Scientist: The target is a DUF7296 domain-containing protein: MYFTFYQSNPGGFTIVNDSVCDVVIIETDTADQANKKAEEIGIYFDGCSTGNDCPCCGDRWDAQYSDDKGTEEPELYGVPVYEVKSGLFRSQAYIYHLDGTKEVVNFRDN

The starting design is an antibody Fv: VH: QVQLQQSGPELVKPGASVKISCKASGYDFTKYAISWVKQRPGEGPEWIGRIDPGDGSSSSTGKFKDKATLTADKSSNTAYIHLSSLTSEDSAVYFCARIRSSGTLDYWGQGTTLTVSS VL: DIQMTQSPASLSASVGEAVTITCRLSENIEPEIAWYQQKQGKSPQLLVYRIVKLGEGVPSRFSGSGSGTQFSLKINSLQPEDFGTYYCQHSYDGLFTFGGGTKLEIK

This is the structural model for those sequences.
Amino acid sequence: MYFTFYQSNPGGFTIVNDSVCDVVIIETDTADQANKKAEEIGIYFDGCSTGNDCPCCGDRWDAQYSDDKGTEEPELYGVPVYEVKSGLFRSQAYIYHLDGTKEVVNFRDN
Amino acid sequence: QVQLQQSGPELVKPGASVKISCKASGYDFTKYAISWVKQRPGEGPEWIGRIDPGDGSSSSTGKFKDKATLTADKSSNTAYIHLSSLTSEDSAVYFCARIRSSGTLDYWGQGTTLTVSS
Amino acid sequence: DIQMTQSPASLSASVGEAVTITCRLSENIEPEIAWYQQKQGKSPQLLVYRIVKLGEGVPSRFSGSGSGTQFSLKINSLQPEDFGTYYCQHSYDGLFTFGGGTKLEIK
């Protein structure tokens, strides 16, 4: 199952590097496994509580709720990522597949 | 378990002031902002503003800037809304709610009914 | 000023039916849409956040969707406990705005 992590922009910016971008999608069996994998990748939760994020702006990342069932394919706001034709604020997604491969999907305004 | 416990119902006269409390438990109070929301009978919720308990900063909509003052007391884990110059238009249920990332209100207090009658 | 228009204002449906509630924004913005359910005399409860994600403990018969200026909450196979009032909520630039609500009644 796929679990989508959306990055908020506390402080007016998002973190983009080889490991994370504004949308990170992780394939695991459960939401809890997805959260663990996310932290291994460089996603951090509870940023306000740990001092990584300002309380005024909120957390950069949300953990998946433990009862979140995910989706059968990677999605951006309910649309399969391979079918997204334009993402207003989303230029790409990183997909971490169960087999250990990382895929980059670029969205284009056509 | 996150809980927001609000003070009890208030019955006040026009022109008076009132202070409604919202006591937080089950999380670090200083790390999440608290929203205040007004709901009149038969109407939808109306956002008043937020208080950041970490640094005490607050903001509210222009409609409420002269009506409501939002504060927090870190030592008691309690947020407050102070409503001044009360009229019958201020009669409503007032909720506190915790702001999570993405602008989501994930935990709500039980509500405090304010009745302003002459 | 970003206005939210929620429709319909009221809706009657039978147990087992599917219903859709719509929320429209006056502008195309970043999609920070949430949906709440409110039972009479109670506080609102989170159903959906980030347009599509279910809140904790929310049954899978609820689903959110939308993009641009139009967003929807769908309830499949209505249950008796689903009647109440539903609100959409948008947050943008630090401001929170609620829709006018949809009262869902059992036929």
């Amino acid at each position: 199952m796929y679990f989508t992590f959306y990055q908020s922009n506390p402080g007016g910016f998002t973190i983009v590097n080889d490991s994370v971008c504004d949308v990170v999608i992780i394939e695991t069996d459960t939401a809890d496994q997805a959260n663990k994998k996310a932290e291994e990748i460089g996603i951090y939760f509870d940023g306000c509580s740990t001092g990584n994020d300002c309380p005024c702006c909120g957390d950069r990342w949300d953990a998946q709720y433990s009862d979140d069932k995910g989706t059968e394919e990677p999605e951006l706001y309910g649309v399969p990522v391979y079918e997204v034709k334009s993402g207003l604020f989303r230029s790409q997604a990183y997909i971490y597949h169960l087999d250990g491969t990382k895929e980059v999907v670029n969205f284009r305004d056509n | 378990q996150v809980q927001l416990q609000q003070s009890g119902p208030e019955l006040v006269k026009p022109g008076a002031s009132v202070k409604i409390s919202c006591k937080a438990s089950g999380y670090d109070f200083t790390k999440y902002a608290i929203s205040w929301v007004k709901q009149r009978p038969g109407e939808g919720p109306e956002w008043i503003g937020r208080i950041d308990p970490g640094d005490g900063s607050s903001s509210s909509t222009g409609k409420f800037k002269d009506k409501a003052t939002l504060t927090a007391d870190k030592s008691s884990n309690t947020a407050y809304i102070h409503l001044s110059s009360l009229t019958s238009e201020d009669s409503a249920v007032y909720f506190c709610a915790r702001i999570r990332s993405s602008g989501t209100l994930d935990y709500w207090g039980q509500g405090t009914t304010l009745t302003v009658s002459s | 000023d970003i206005q939210m228009t929620q429709s319909p204002a009221s809706l009657s449906a039978s147990v087992g039916e599917a219903v859709t509630i719509t929320c429209r924004l006056s502008e195309n913005i970043e999609p920070e849409i949430a949906w709440y359910q409110q039972k009479q005399g109670k506080s609102p409860q989170l159903l959906v956040y980030r347009i599509v994600k279910l809140g904790e403990g929310v049954p899978s018969r609820f689903s959110g969707s939308g993009s641009g200026t139009q967003f929807s909450l769908k309830i499949n196979s209505l249950q008796p406990e689903d009647f109440g009032t539903y609100y959409c909520q948008h947050s943008y630039d630090g401001l929170f705005t609620f829709g006018g609500g949809t009262k869902l009644e059992i036929k």

How does it sit?

Colleague: The structures and changes in binding are all computed, with nothing measured. Numbering is sequential along each chain; binder residues are marked heavy or light, and the rest are the target's. Heavy Y32, R100 and S101 meet the acidic pair D59 and D62. Light R50 and K53 lie against Y6 and pair with D62 and D68 respectively, while other light residues cover Y65, Y77 and F89. This is our first baseline.

Scientist: Heavy Y32 rests on D59, and light N28 grazes L88. Is it correct to say that heavy Y32N + light N28Q outperforms the baseline?

Colleague: No, predicted binding is on par, so the baseline stays. Heavy N32 has no lasting contact, but heavy K31 leaves C48 and S49 for a salt bridge with D46, which may compensate.

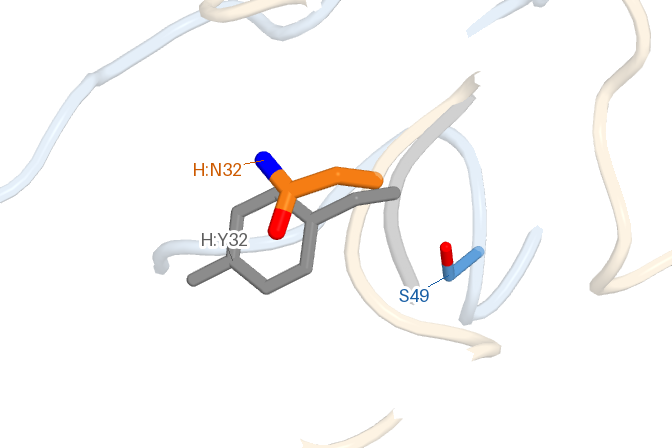
Heavy Y32N near target S49, with the old binder overlaid on the new pose, the old side chain gray, the new orange and the target blue. In every panel, a dashed line is a polar contact in that particular model; a bond that most other predictions lack is treated as absent in the text.

Scientist: Light K53 touches Y6, hydrogen-bonds to Q64 and pairs with D68. Is heavy Y32W + light K53R predicted to bind less well than the baseline?

Colleague: Yes, weaker binding is predicted. The tryptophan only skims C48, S49 and P55, and the arginine trades lysine's contacts for backbone hydrogen bonds to T4 and A63. Either substitution could be responsible.

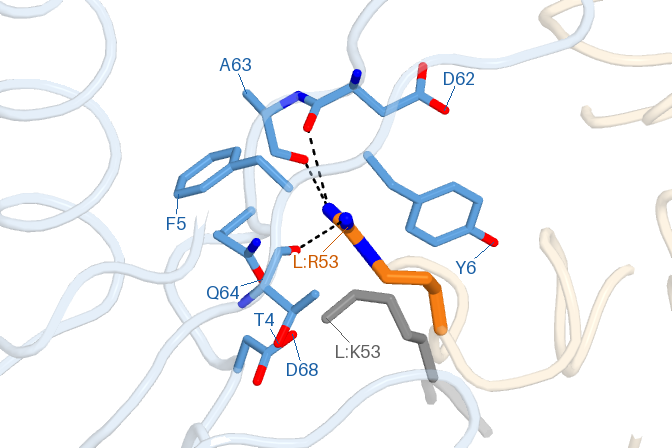
Light K53R among target T4, Y6, A63, Q64 and D68.

Scientist: Heavy S102 brushes S8 and D62, while light R50 touches Y6, hydrogen-bonds to S8 and pairs with D62. Consider heavy S102A + light R50F. Does it raise, lower or preserve binding?

Colleague: It raises predicted binding and becomes the baseline. Light F50 keeps only the Y6 contact, and heavy A102 lies lightly against S8 and C57. Heavy Y32 gains a hydrogen bond to S49, and heavy R100 a backbone bond with D59. An aromatic ring may suit Y6 enough to offset the lost salt bridge, though the two substitutions aren't separated.

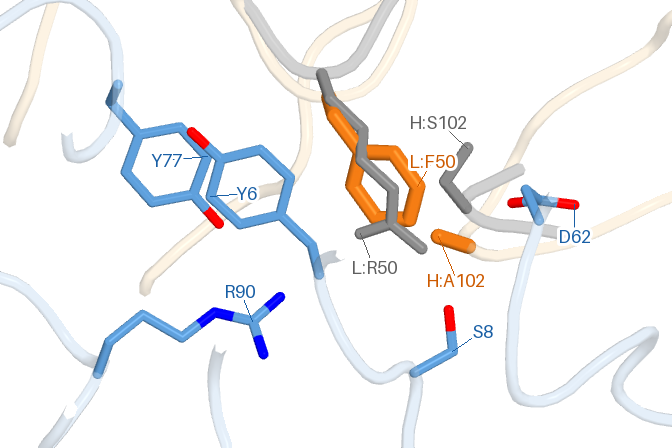
Light R50F and heavy S102A with target Y6, S8 and D62.

Scientist: Heavy Y32 now touches C48 and hydrogen-bonds to S49 and D59, and light F50 sits on Y6. What happens if we go with heavy Y32K + light F50V?

Colleague: Modelled binding gets weaker. The lysine pairs with D59 and the valine still reaches Y6, but light E32 loses Y77 and R90, and heavy R100 its backbone bond with D59. The two rings may help position their neighbours.

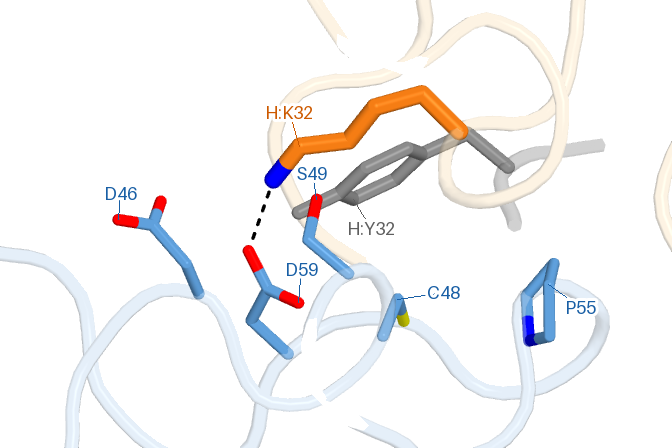
Heavy Y32K beside target C48, S49 and D59.

Scientist: Heavy A102 just reaches S8 and C57, and light V52 leans on Y77. Could heavy A102K + light V52Y give a tighter hold?

Colleague: No, a far looser hold is predicted. The lysine presses on S8 and the tyrosine on Y77 and G78, yet hydrogen bonds to S49, D59 and Y77 disappear elsewhere. The extra bulk may disturb the fit.

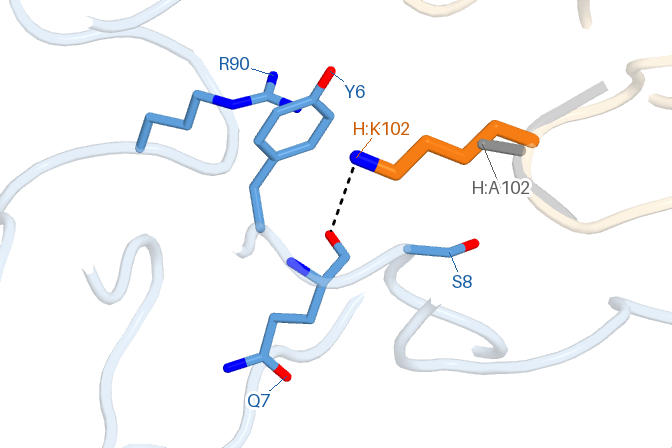
Heavy A102K near target Y6, Q7, S8 and R90.

Scientist: Heavy R50 bonds to the C56 backbone, near heavy A102 at C57, and light G55 grazes Y65. Tell me if heavy R50M + heavy A102I + light G55N compromises binding.

Colleague: Yes, severely, in the prediction. The new residues contact C56, C57 and Y65 respectively, but the binder shifts and loses hydrogen bonds to D62, D67 and Y77. These local contacts seem to come at the expense of the wider interface.

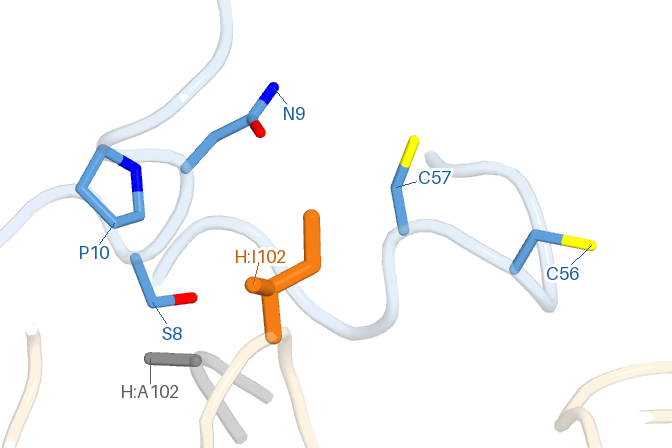
Heavy A102I beside target S8, C56 and C57.

Scientist: Heavy A33 skims P55, light L54 skims Y65, and light K53 holds Y6, Q64 and D68. Is it fair to say heavy A33Y + light K53R + light L54A outperforms the baseline?

Colleague: No, it is predicted to underperform badly. The tyrosine covers P55 and C56, while the arginine keeps D68 but again gives up Y6 and Q64. Heavy R50 loses its bond to C56, and light Y49 leaves Y65. Keeping a charge apparently doesn't guarantee keeping the fit, though all three substitutions may contribute.

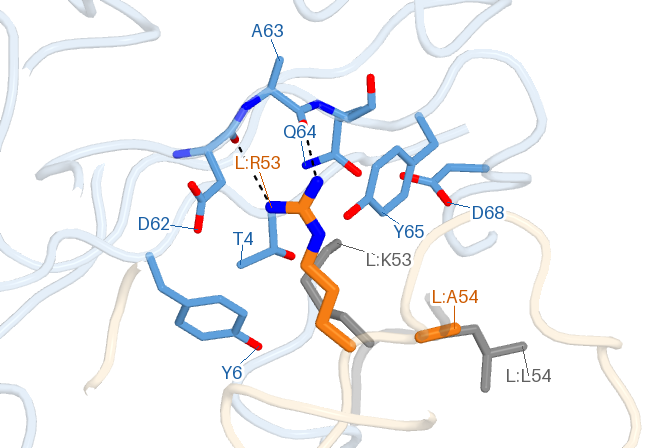
Light K53R and light L54A with target Y6, Q64, Y65 and D68.

Scientist: Neither heavy T104 nor light G94 contacts the target consistently. Would heavy T104I + light G94F be expected to bind less well?

Colleague: No, better binding is expected, and this candidate becomes the baseline. Light F94 settles against C57, and heavy I104 just reaches D62. The pair plausibly adds nonpolar contact without sacrificing an existing interaction.

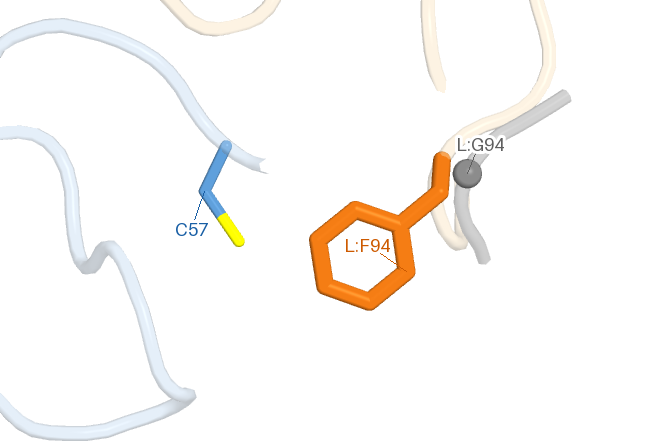
Light G94F beside target C57.

Scientist: Heavy S101 rests on D59 and hydrogen-bonds to D62, and light G55 brushes Y65. Take heavy S101Q + light G55Q. Is binding raised, lowered or preserved?

Colleague: Predicted binding is lowered sharply. Heavy Q101 bonds to S8 and the D59 backbone, and light Q55 to Y65, but serine's bond to D62 is gone. That short link may matter more than the additions, though the contacts don't fully explain so large a drop.

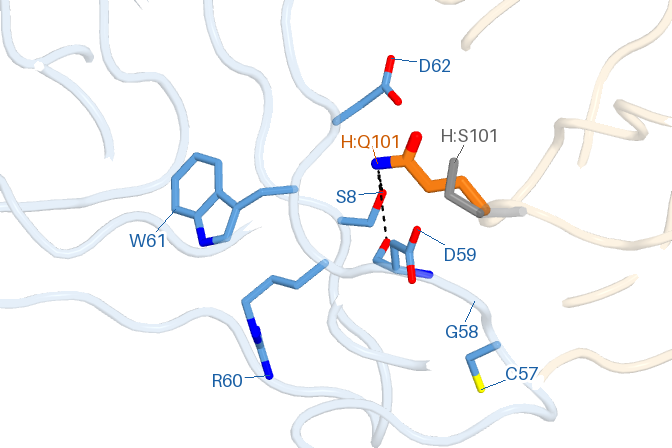
Heavy S101Q among target S8, C57, D59 and D62.

Scientist: Heavy T30 grazes P55. Heavy R100 pairs with D62 and bonds to Y65 and the D59 backbone. What happens with heavy T30Y + heavy R100Y?

Colleague: Computed binding gets much weaker. Heavy Y30 still only grazes P55, while heavy Y100 lies against D62 with none of arginine's polar links. Removing a positive charge from this acidic patch is the likely cost.

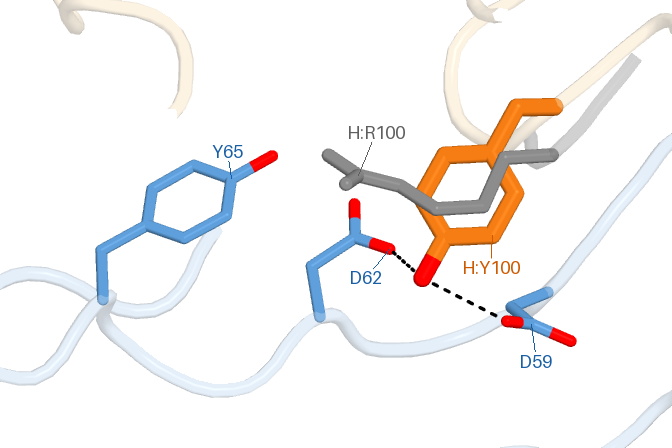
Heavy R100Y with target D59, D62 and Y65.

Scientist: Light Y49 lies on Y65, and light K53 engages Y6, Q64 and D68. Could light Y49V + light K53P tighten the hold?

Colleague: No, the modelled hold is far looser. The binder shifts, leaving the valine faintly touching Y6 and the proline faintly touching Y65 and D68. Light V52 and light E56 lose their packing too. Proline has no charge and restricts the backbone, so it may distort this loop.

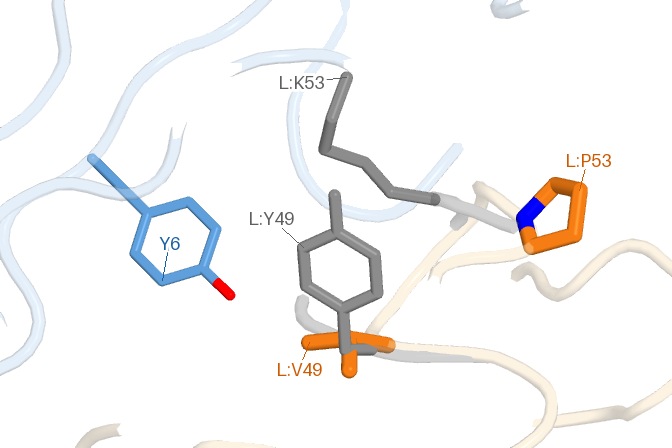
Light K53P and light Y49V near target Y6, with the old binder overlaid on the new pose.

Scientist: Heavy T30 skims P55, and heavy D52 sits against it. Tell me whether heavy T30V + heavy D52N compromises binding.

Colleague: No, predicted binding is about the same, and the baseline stays. Both new residues brush P55, and the asparagine also brushes C56. This edge seems tolerant of substitutions of similar size.

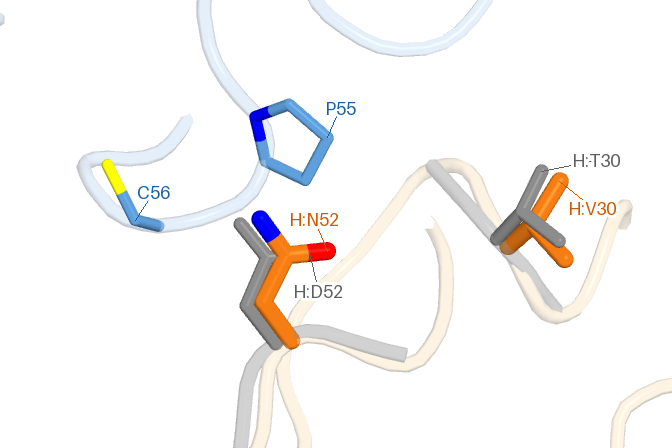
Heavy D52N and heavy T30V beside target P55 and C56.

Scientist: Light K53 still has Y6, Q64 and D68, and light G55 its faint contact with Y65. Is it correct that light K53E + light G55Y outperforms the baseline?

Colleague: No, it underperforms in the prediction. The tyrosine lies against Y65, but the glutamate loses lysine's interactions and puts a negative charge near D68, which probably repels it.

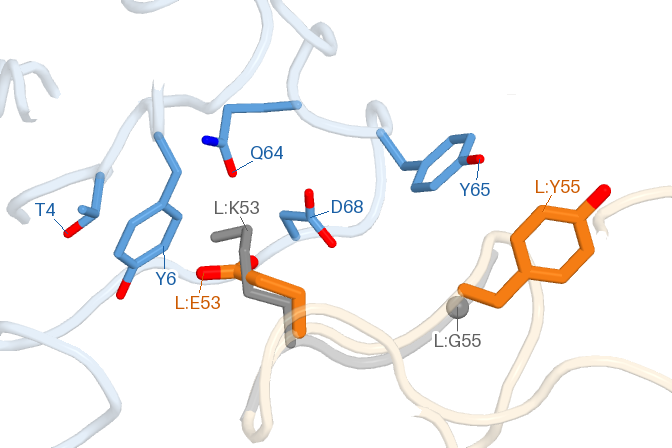
Light K53E and light G55Y with target Y6, Q64, Y65 and D68.

Scientist: Light I29 grazes F89, light I33 has no stable contact, and light I51 rests on Y77. Is weaker binding predicted for light I29L + light I33L + light I51L?

Colleague: No, better binding is predicted, making this the baseline. The leucines' own contacts are unchanged, but light E30 gains a hydrogen bond to Y77 and a salt bridge with R90, and light V52 reaches G78. Moving the side-chain branch away from the backbone may let these loops settle differently.

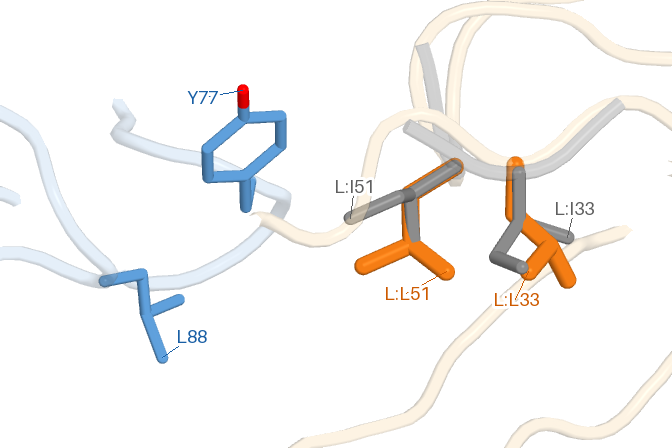
Light I51L and light I33L near target Y77 and L88.

Scientist: Light N28 and E30 touch F89, with the glutamate also holding Y77 and R90, and light F50 meets Y6. Consider light N28W + light E30V + light F50A. Does binding rise, fall or hold?

Colleague: It is predicted to fall. The tryptophan covers G87 and F89, but the valine keeps only F89 and the alanine misses Y6. The added surface probably can't repay the lost polar links and ring contact.

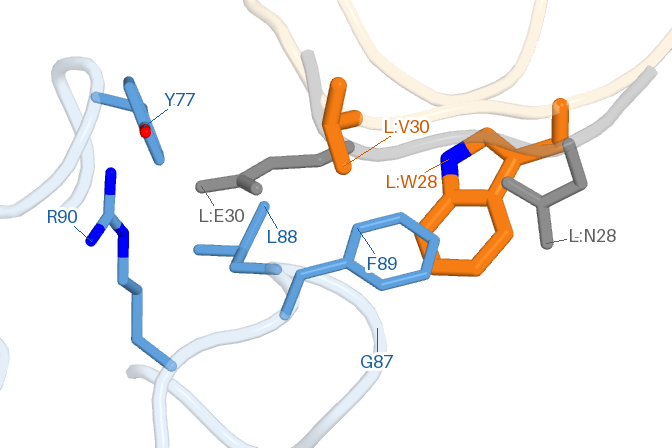
Light E30V and light N28W with target Y77, G87, F89 and R90.

Scientist: Heavy G54 has no regular contact, and heavy R100 engages D59, D62 and Y65. What happens if we go with heavy G54K + heavy R100K?

Colleague: Predicted binding is roughly unchanged, so the baseline stays. Heavy K54 touches P55. Heavy K100 loses Y65 but keeps the backbone bond and pairs with D46, D59 and D62, suggesting that this patch accepts either positive side chain.

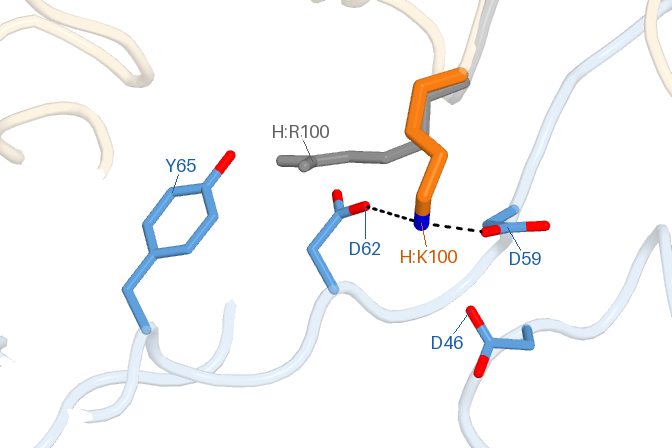
Heavy R100K among target D46, D59, D62 and Y65.

Scientist: Which design is best overall?

Colleague: The one carrying heavy S102A + T104I and light I29L + I33L + R50F + I51L + G94F. It is predicted to bind far better than the start, with a confidently modelled interface: VH: QVQLQQSGPELVKPGASVKISCKASGYDFTKYAISWVKQRPGEGPEWIGRIDPGDGSSSSTGKFKDKATLTADKSSNTAYIHLSSLTSEDSAVYFCARIRSAGILDYWGQGTTLTVSS VL: DIQMTQSPASLSASVGEAVTITCRLSENLEPELAWYQQKQGKSPQLLVYFLVKLGEGVPSRFSGSGSGTQFSLKINSLQPEDFGTYYCQHSYDFLFTFGGGTKLEIK

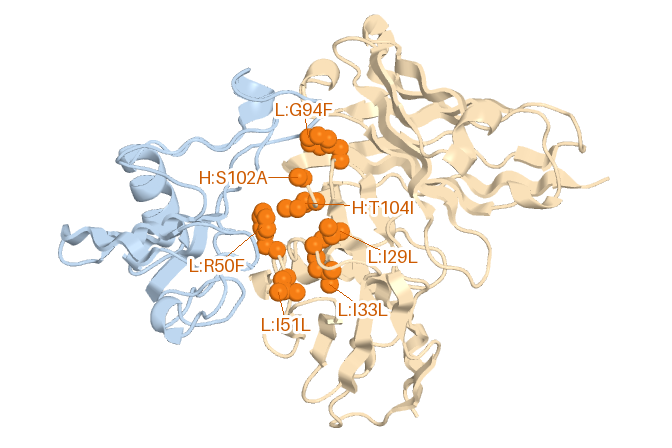
The final complex, with the target pale blue, the binder pale orange and the side chains that differ from the start as orange spheres.

Scientist: So what does this target want from a binder?

Colleague: At its acidic surface, the predictions favor arginine or lysine at heavy 100, serine at heavy 101 for D62, and lysine at light 53 for Y6, Q64 and D68. Its tyrosines suit aromatic or nonpolar partners: light F50 on Y6, light Y49 on Y65, and light L51 and V52 on Y77. Light E30 and E32 balance R90, while light F94 and a small heavy A102 meet C57. Heavy Y32 links S49 and D59, although a candidate with asparagine there holds level.

Because substitutions come in groups, these individual preferences are inferences. Still, the predictions argue against replacing light K53, removing the charge at heavy 100, shrinking light F50, or enlarging heavy 101, heavy 102 or light 55. They favor added packing that leaves the surrounding polar network in place.